# Mutating a nanobody against a phage tail protein

The surface this nanobody covers, on a phage tail protein from Flavobacteriaceae, consists of a helix, neighboring beta strands and a connecting loop. It mixes hydrophobic side chains with acidic ones.

Target sequence: MRIKIGTNEVYHETDATLNWQREFKEIASKDTTGVENTPGKSSWSLSSNAYARNAPGTENDLKAISDAGQSGVLVDVEFTDGVAGNVVFSGKAYIESFSVKSTNDETVTFDYSLKGNGVLMTGIAV

Starting nanobody: QVQLQESGGGLVQAGGSLRLSCAASGNILIIALMGWYRQAPGKERELVASITRGGNTNYADSVKGRFTISRDNAKNTVYLQMNSLKPEDTAVYYCAAERLRIDLGGFRVKYEPAYWGQGTQVTVSS

This is the structural model for those sequences.
């Protein structure tokens, strides 16, 4: 599904996927009545594919992602549909991978994945 | 948290040189870019020079060819070498550490200043 923002820009649909999970550790039972667990650490990841626009800001965005990924920077991430009142997820991540594809029509596309570091926060978009 | 320690300001004659230093400590992994801003009396704070963790530099047009920003990764310190100083360079110079933010709803990547030094005065006499 493609996203339009006004008449001047057209965003391609993103296949961004946010995964969150928590590990649990089983506690030894003191009697025969059943299994108890304690919550362990949580983790999250995000993958996205996107088309780069032929705007100067779009090209700078790819440069920033490449620089941060190759230098090991911990980045701030926000994931939302952009609608006020809907859920916003936010957290910190390393750039785990990226790939860049160029077409003969000068369209640049790229994929990237983020490895979450620490807690994933949930909020409401304003 | 990140703390920034600035040094190297002072009074210098026109045509002279100064070298500013800014050492970052604390959670340095979140710092994607460090830079220098300046603010003259009655004027807005403006970017002078910046350097990403990966080594990419950017300069204001007014200082290109005269100022050089560099980074010592082992010390988490950035330097601003200011040559051929002019009275117009007189200002309070602020070190800034900037984080990288990725907003996936509209696919925007942006550096954001998050930590500031207390500022150091540079005065260039004619």
């Amino acid at each position: 599904m493609r996203i339009k923002i006004g008449t001047n820009e057209v965003y391609h649909e993103t296949d961004a996927t946010l995964n969150w999970q928590r590990e649990f550790k089983e506690i030894a039972s003191k009697d025969t009545t059943g299994v108890e667990n304690t919550p362990g650490k949580s983790s999250w990841s995000l993958s996205s594919n996107a088309y780069a626009r032929n705007a100067p800001g779009t090209e700078n965005d790819l440069k920033a992602i490449s620089d941060a990924g190759q230098s090991g920077v911990l980045v701030d991430v926000e994931f939302t549909d952009g609608v006020a009142g809907n859920v916003v997820f936010s957290g910190k991540a390393y750039i785990e991978s990226f790939s860049v594809k160029s077409t003969n029509d000068e369209t640049v596309t790229f994929d990237y994945s983020l490895k979450g570091n620490g807690v994933l926060m949930t909020g409401i978009a304003v | 948290q990140v703390q920034l320690q600035e040094s190297g300001g002072g009074l210098v004659q026109a045509g002279g040189s100064l070298r500013l230093s800014c050492a970052a400590s604390g959670n340095i992994l979140i710092i994607a870019l460090m830079g220098w801003y300046r603010q003259a009396p009655g004027k807005e704070r403006e970017l002078v020079a910046s350097i990403t963790r990966g080594g990419n530099t950017n300069y204001a047009d007014s200082v290109k060819g005269r100022f050089t920003i560099s980074r010592d990764n082992a010390k988490n310190t950035v330097y601003l070498q200011m040559n051929s100083l002019k009275p117009e360079d007189t200002a309070v110079y602020y070190c800034a550490a900037e984080r990288l933010r990725i907003d996936l709803g509209g696919f925007r990547v942006k550096y954001e200043p998050a930590y500031w030094g207390q500022g150091t005065q540079v005065t260039v006499s004619s």

Numbering runs sequentially along each chain, without an antibody scheme. The nanobody's third binding loop, CDR3, forms backbone hydrogen bonds with the target strand carrying Asp76 and Glu78. CDR2 meets the helix at target Asp67, and CDR1 meets the loop at target Leu74.

All structures and binding outcomes here are computed predictions, not measurements. Every mutation is in the nanobody, and each mutant is compared with its parent, the best design so far.

## L29F + V109H

Leu29 in CDR1 makes a backbone hydrogen bond with target Leu74, while Val109 in CDR3 rests against target Asp61 and Ile65. How do ring-bearing replacements fare?

Result: Predicted binding is much weaker, and the parent stays. No reliable complex emerges, so the new contacts are unknown, but histidine may be too bulky beside the helix.

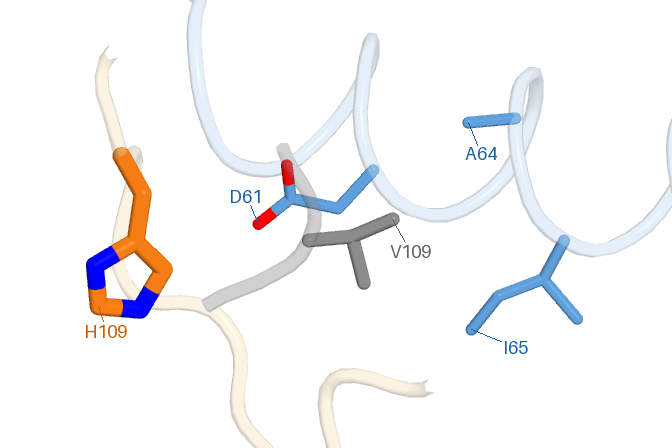
V109H overlaid on the parent's pose near target Asp61, Ala64 and Ile65, with the old side chain gray, the new one orange and target residues blue. Throughout, dashed lines are the polar contacts of just the one model drawn; some don't hold up in repeat predictions, and the text doesn't count them.

## G106S + Y111L

In CDR3, Gly106 has no consistent partner and Tyr111 touches target Ala64. What do serine and leucine do here?

Result: The pair is predicted to diminish binding and is dropped. The nanobody's placement becomes uncertain. Serine might restrict the loop, or leucine might cover the helix less well.

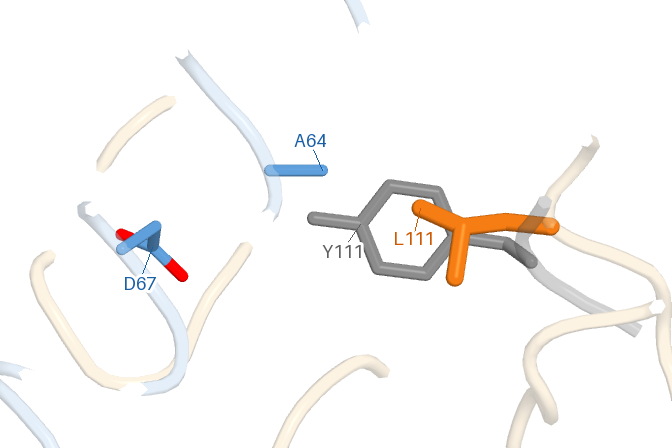
Y111L overlaid on the parent's pose near target Ala64 and Asp67.

## G54D + R99Y

Gly54 in CDR2 grazes target Ser71. Arg99 in CDR3 forms a salt bridge with target Asp76 but also lies near the positive target Lys92. What follows from changing the charge at both sites?

Result: Predicted affinity decreases, so the parent stands. There is no dependable structure, though tyrosine cannot keep the salt bridge and aspartate may repel target Asp67.

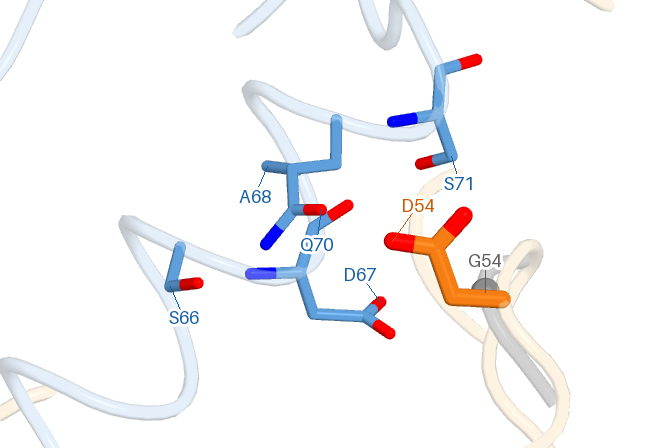
G54D overlaid on the parent's pose near target Asp67 and Ser71.

## R101P + G105Y

Arg101 in CDR3 forms a salt bridge with target Glu78, and nearby Gly105 brushes target Glu78 and Thr80. How does the loop respond to proline and tyrosine?

Result: These mutations are predicted to be highly damaging and are discarded. The binding geometry is unresolved. Proline removes the positive charge and could also distort the strand pairing.

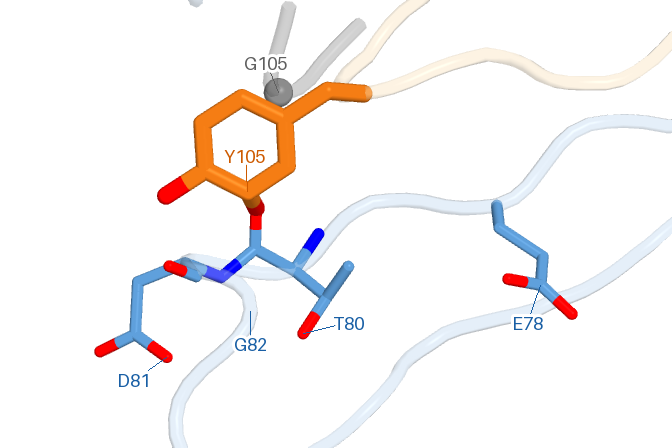
G105Y near target Glu78, Thr80 and Asp81.

## G54F + I102P

Gly54 sits at the fringe of the interface. Ile102 in CDR3 contacts target Val75 and Leu114, and its backbone bonds to target Asp76 and Glu78. What happens with phenylalanine and proline?

Result: The mutant is predicted to bind far more weakly and is set aside. It finds no convincing orientation. Proline lacks the amide hydrogen needed for strand pairing, a plausible cause, although phenylalanine may contribute.

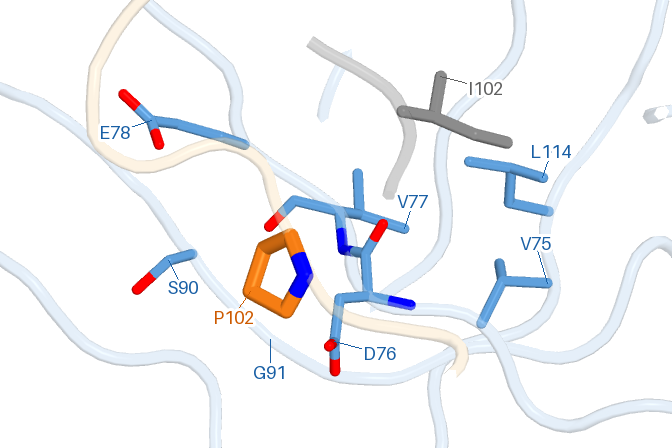
I102P overlaid on the parent's pose near target Val75, Asp76, Glu78 and Leu114.

## R101G + D103Y

Target Glu78 lies near both the attracting Arg101 and the like-charged Asp103 of CDR3. What if both nanobody charges go?

Result: Predicted affinity decreases sharply, and neither change is kept. No trustworthy complex is obtained. Losing the salt bridge and loosening the backbone with glycine may outweigh any relief from repulsion.

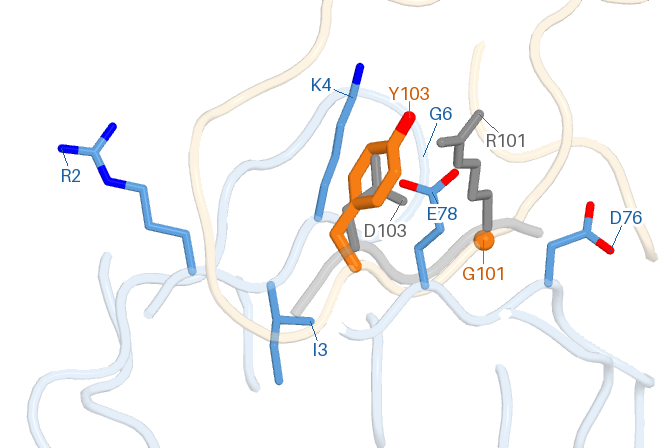
R101G + D103Y near target Lys4, Asp76 and Glu78.

## L100I + D103I

Leu100 in CDR3 touches target Ala64 and Val75 and pairs its backbone with target Asp76. Asp103 neighbors target Glu78. How does isoleucine do at both?

Result: Predicted binding is weaker, leaving the parent in place. The contacts cannot be read reliably, but a side chain that branches next to the backbone may fit position 100 poorly.

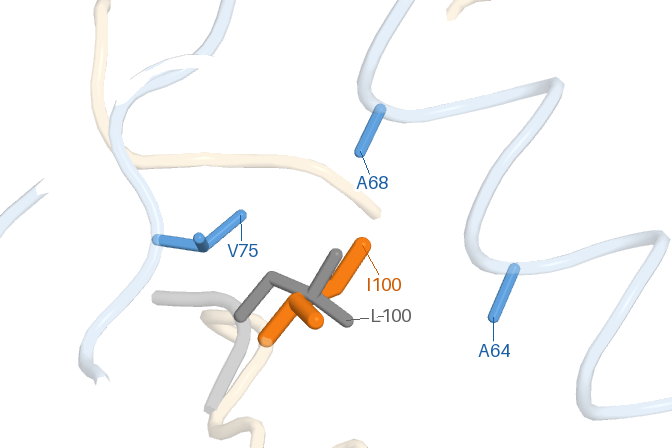
L100I near target Ala64, Ala68 and Val75.

## G105P + F107L

These CDR3 residues make only glancing contacts, Gly105 with target Glu78 and Thr80, and Phe107 with target Asp61. What do proline and leucine change?

Result: The mutant is predicted to bind more tightly and becomes the parent. Pro105 lies against target Phe79 and Thr80, and Leu107 reaches target Phe110 and Tyr112. Nanobody Leu104 adds a backbone hydrogen bond with target Thr80. Proline may steady the extended pairing while leucine suits the aromatic patch, but their effects cannot be separated.

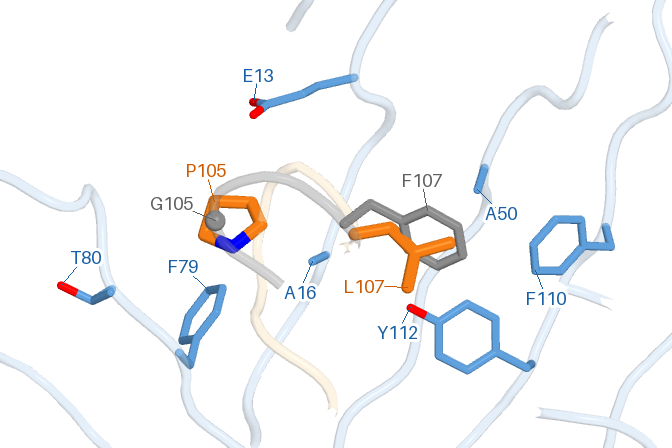
G105P + F107L near target Phe79, Thr80, Phe110 and Tyr112.

## A32L + L104Y

Ala32 in CDR1 touches target Val73. Leu104 in CDR3 nestles against target Leu46 and Phe79, with backbone bonds to target Glu78 and Thr80. What comes of enlarging both?

Result: The pair is predicted to diminish binding greatly and is rejected. With no settled structure to inspect, crowding at either site is only a reasonable guess.

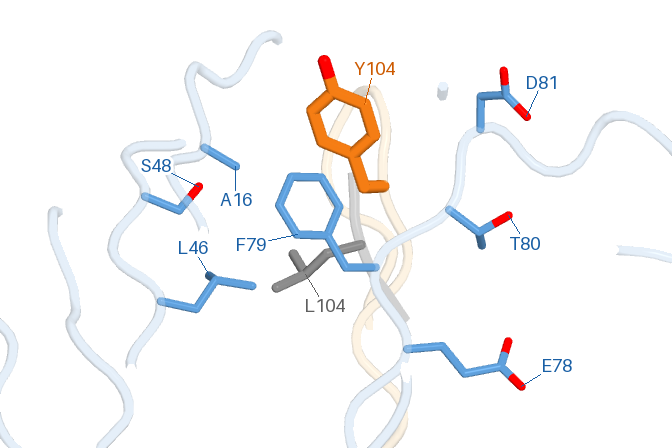
L104Y near target Leu46, Ser48 and Phe79.

## L29Y + L100F

Leu29 bonds through its backbone to target Leu74, and Leu100 contacts target Ala64 and Val75. How do aromatics compare with these leucines?

Result: Predicted affinity decreases, and the parent is retained. Both positions keep their backbone bonds, and Phe100 also reaches target Ala68. However, nanobody Gly54 loses a hydrogen bond to target Asp67, and nanobody Tyr111 leaves target Ala64. The larger ring at position 100 may nudge the nanobody away from the helix.

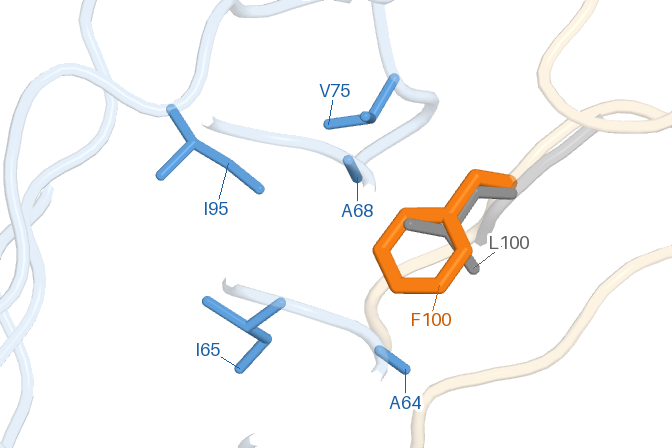
L100F near target Ala64, Ala68 and Val75.

## L100V + P105L

Within CDR3, Leu100 meets target Ala64 and Val75, while Pro105 meets target Phe79 and Thr80. What if the first shrinks and the second loses its ring?

Result: Predicted binding is far weaker, so both mutations are dropped. The complex is poorly defined. Valine may fall short of the helix, and leucine may give up a loop shape that proline supports.

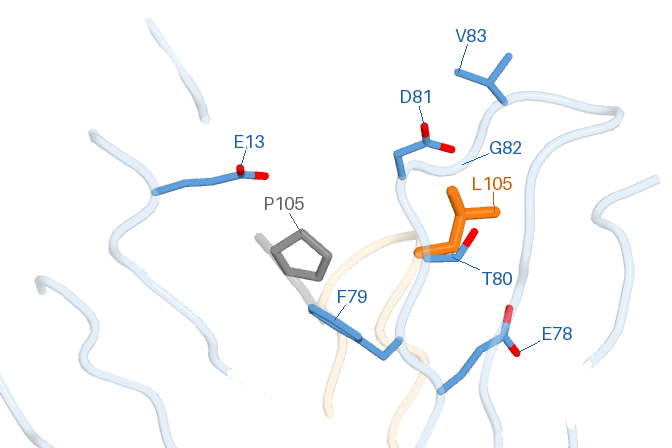
P105L overlaid on the parent's pose near target Phe79 and Thr80.

## I31P + L104M

Ile31 in CDR1 skims target Val73, and Leu104 sits against target Leu46 and Phe79. Where do proline and methionine lead?

Result: The combination is predicted to be very damaging and goes no further. No clear binding mode appears. Proline could bend CDR1, or flexible methionine could fit the hydrophobic site less snugly.

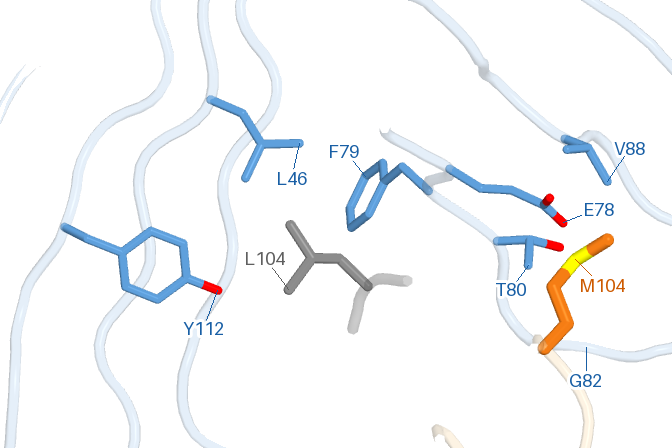
L104M overlaid on the parent's pose near target Leu46, Phe79 and Tyr112.

## L29E + N56Y

Leu29 holds target Leu74 through the backbone. Asn56 in CDR2 touches target Lys63 and hydrogen-bonds to target Asp67. What is the effect of glutamate and tyrosine?

Result: Predicted affinity increases, making this the new parent. Glu29 keeps the backbone bond and also rests against target Leu74. Tyr56 lies on target Lys63 and Asp67 without the former hydrogen bond, and nanobody Leu107 picks up target His12. Broader coverage of the helix may help, though either mutation could be responsible.

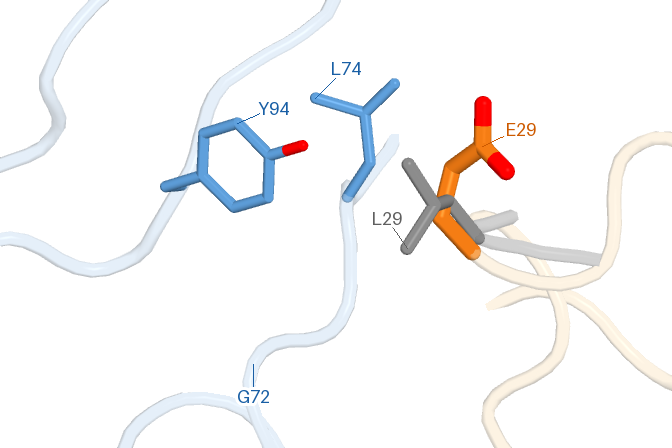
L29E near target Gly72, Leu74 and Tyr94.

## R99N + V109F

Arg99 supplies the salt bridge to target Asp76, and Val109 contacts target Asp61 and Ile65. How does CDR3 fare with asparagine and phenylalanine?

Result: This mutant is predicted to bind much more weakly and is discarded. Its position on the target is uncertain. The lost charge, extra bulk against the helix, or both could explain the drop.

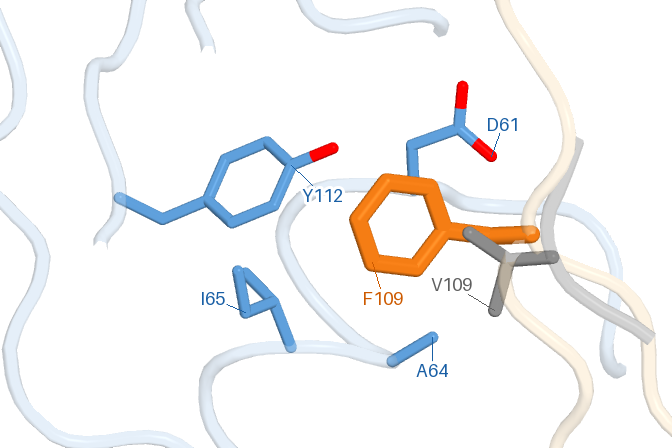
V109F near target Asp61, Ile65 and Tyr112.

## I30V + V109A

Ile30 in CDR1 leans on target Leu74, as Val109 does on target Asp61 and Ile65. What does trimming both do?

Result: The changes are predicted to be tolerated, with binding about the same, and the parent stays. Val30 still touches target Leu74. Ala109 trades its packing for a backbone hydrogen bond to target Asp61, and nanobody Leu107 exchanges target His12 for Ala50. Position 109 seems to accept shrinking more readily than growth.

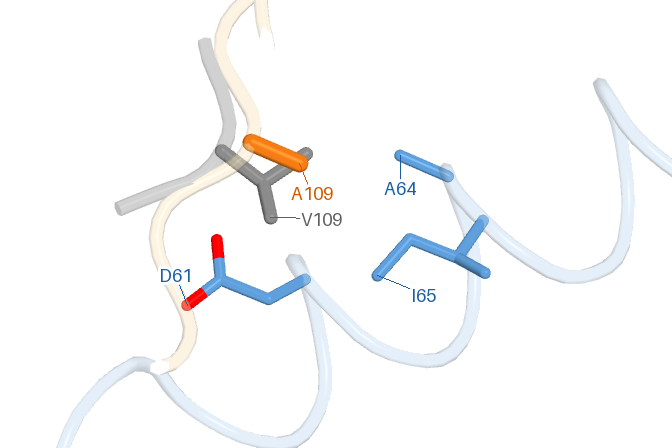
V109A near target Asp61, Ala64 and Ile65.

## Y56Q + L100F

Tyr56 covers target Lys63 and Asp67, and Leu100 contacts target Ala64 and Val75. What if CDR2 loses a ring while CDR3 gains one?

Result: Predicted affinity decreases steeply, and neither mutation carries forward. No reliable contacts are available. Phe100 again accompanies a loss, consistent with crowding, but removing the tyrosine may matter too.

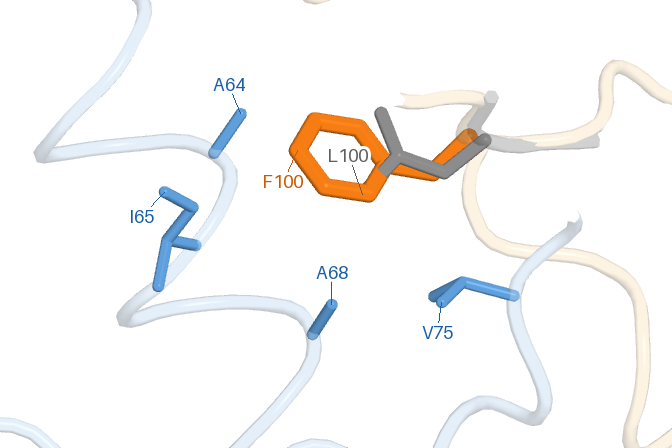
L100F overlaid on the parent's pose near target Ala64, Ala68 and Val75.

## I102V + P105N

Ile102 touches target Val75 while pairing with the target strand, and Pro105 rests on target Phe79 and Thr80. How do a shorter side chain and a polar one compare?

Result: Predicted binding is much weaker, so the parent remains. The arrangement of the complex is unclear. Valine offers less hydrophobic surface and asparagine frees the backbone, either of which might undermine the pairing.

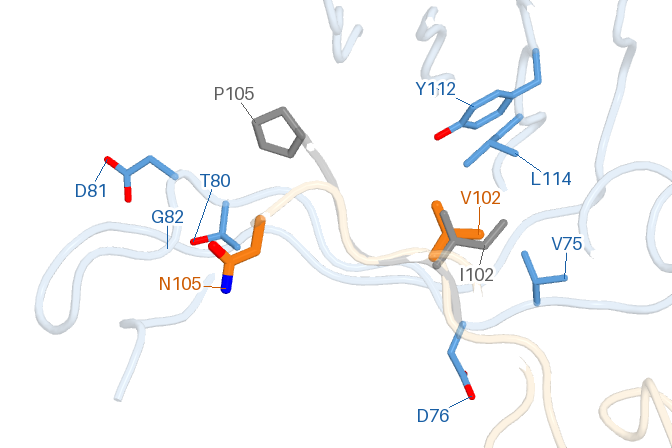
I102V + P105N near target Val75, Thr80 and Leu114.

## I30V + I102L

Ile30 contacts target Leu74, and Ile102 contacts target Val75. What happens when one isoleucine is shortened and the other has its branch moved?

Result: The pair is predicted to boost binding and is kept. Val30 retains its contact. Leu102 preserves the backbone bonds and reaches target Ile65 and Leu114 as well as Val75. Nanobody Leu104 gains target Tyr112, nanobody Leu107 swaps target His12 for Ala50, and nanobody Leu100 loses target Ala64. Leucine's shape probably suits the space between helix and strands, although neither mutation is tested alone.

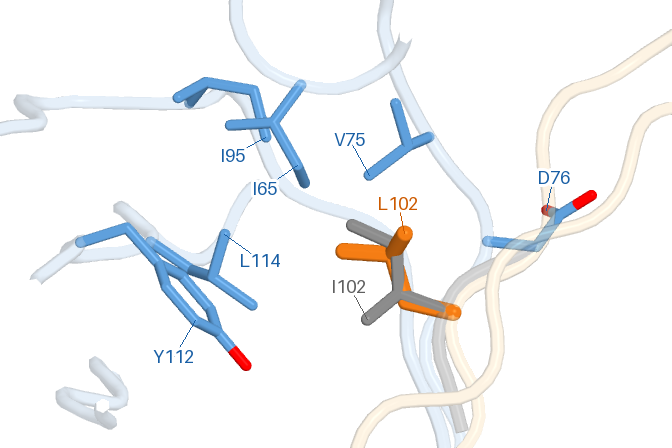
I102L near target Ile65, Val75 and Leu114.

## L29E + I30V + N56Y + I102L + G105P + F107L

The best design overall is: QVQLQESGGGLVQAGGSLRLSCAASGNIEVIALMGWYRQAPGKERELVASITRGGYTNYADSVKGRFTISRDNAKNTVYLQMNSLKPEDTAVYYCAAERLRLDLPGLRVKYEPAYWGQGTQVTVSS

It is predicted to bind far more tightly than the starting nanobody, with moderate confidence in the modelled interface.

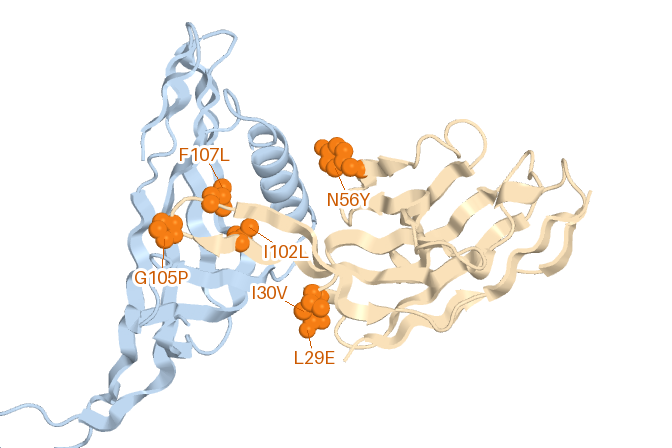
The final complex, with the target pale blue, the nanobody pale orange and side chains that differ from the start as orange spheres.

## What this target wants from a binder

The predictions favor a CDR3 whose backbone, at positions 100, 102 and 104, pairs with target Asp76, Glu78 and Thr80. Leucine is the preferred side chain at all three, covering target Ile65, Val75, Leu114, Leu46 and Phe79. Nanobody Pro105 and Leu107 extend this hydrophobic surface across target Phe79, Phe110 and Tyr112.

Around that core, the favored designs keep Arg99 and Arg101 opposite target Asp76 and Glu78. In CDR2, Thr52 and Gly54 hydrogen-bond to target Asp67 while Tyr56 covers the helix. CDR1 holds target Leu74 with Glu29 and a modest hydrophobic residue at position 30.

The predictions disfavor proline at nanobody positions 31, 101 and 102, aromatics at 100, 104 and 109, shortening 100 or 102 to valine, and losing Pro105 or either arginine. Because every mutation is tried with a partner, these single-position preferences remain inferences. Together they favor preserving the strand pairing and matching side-chain shape to the hydrophobic surface beside it.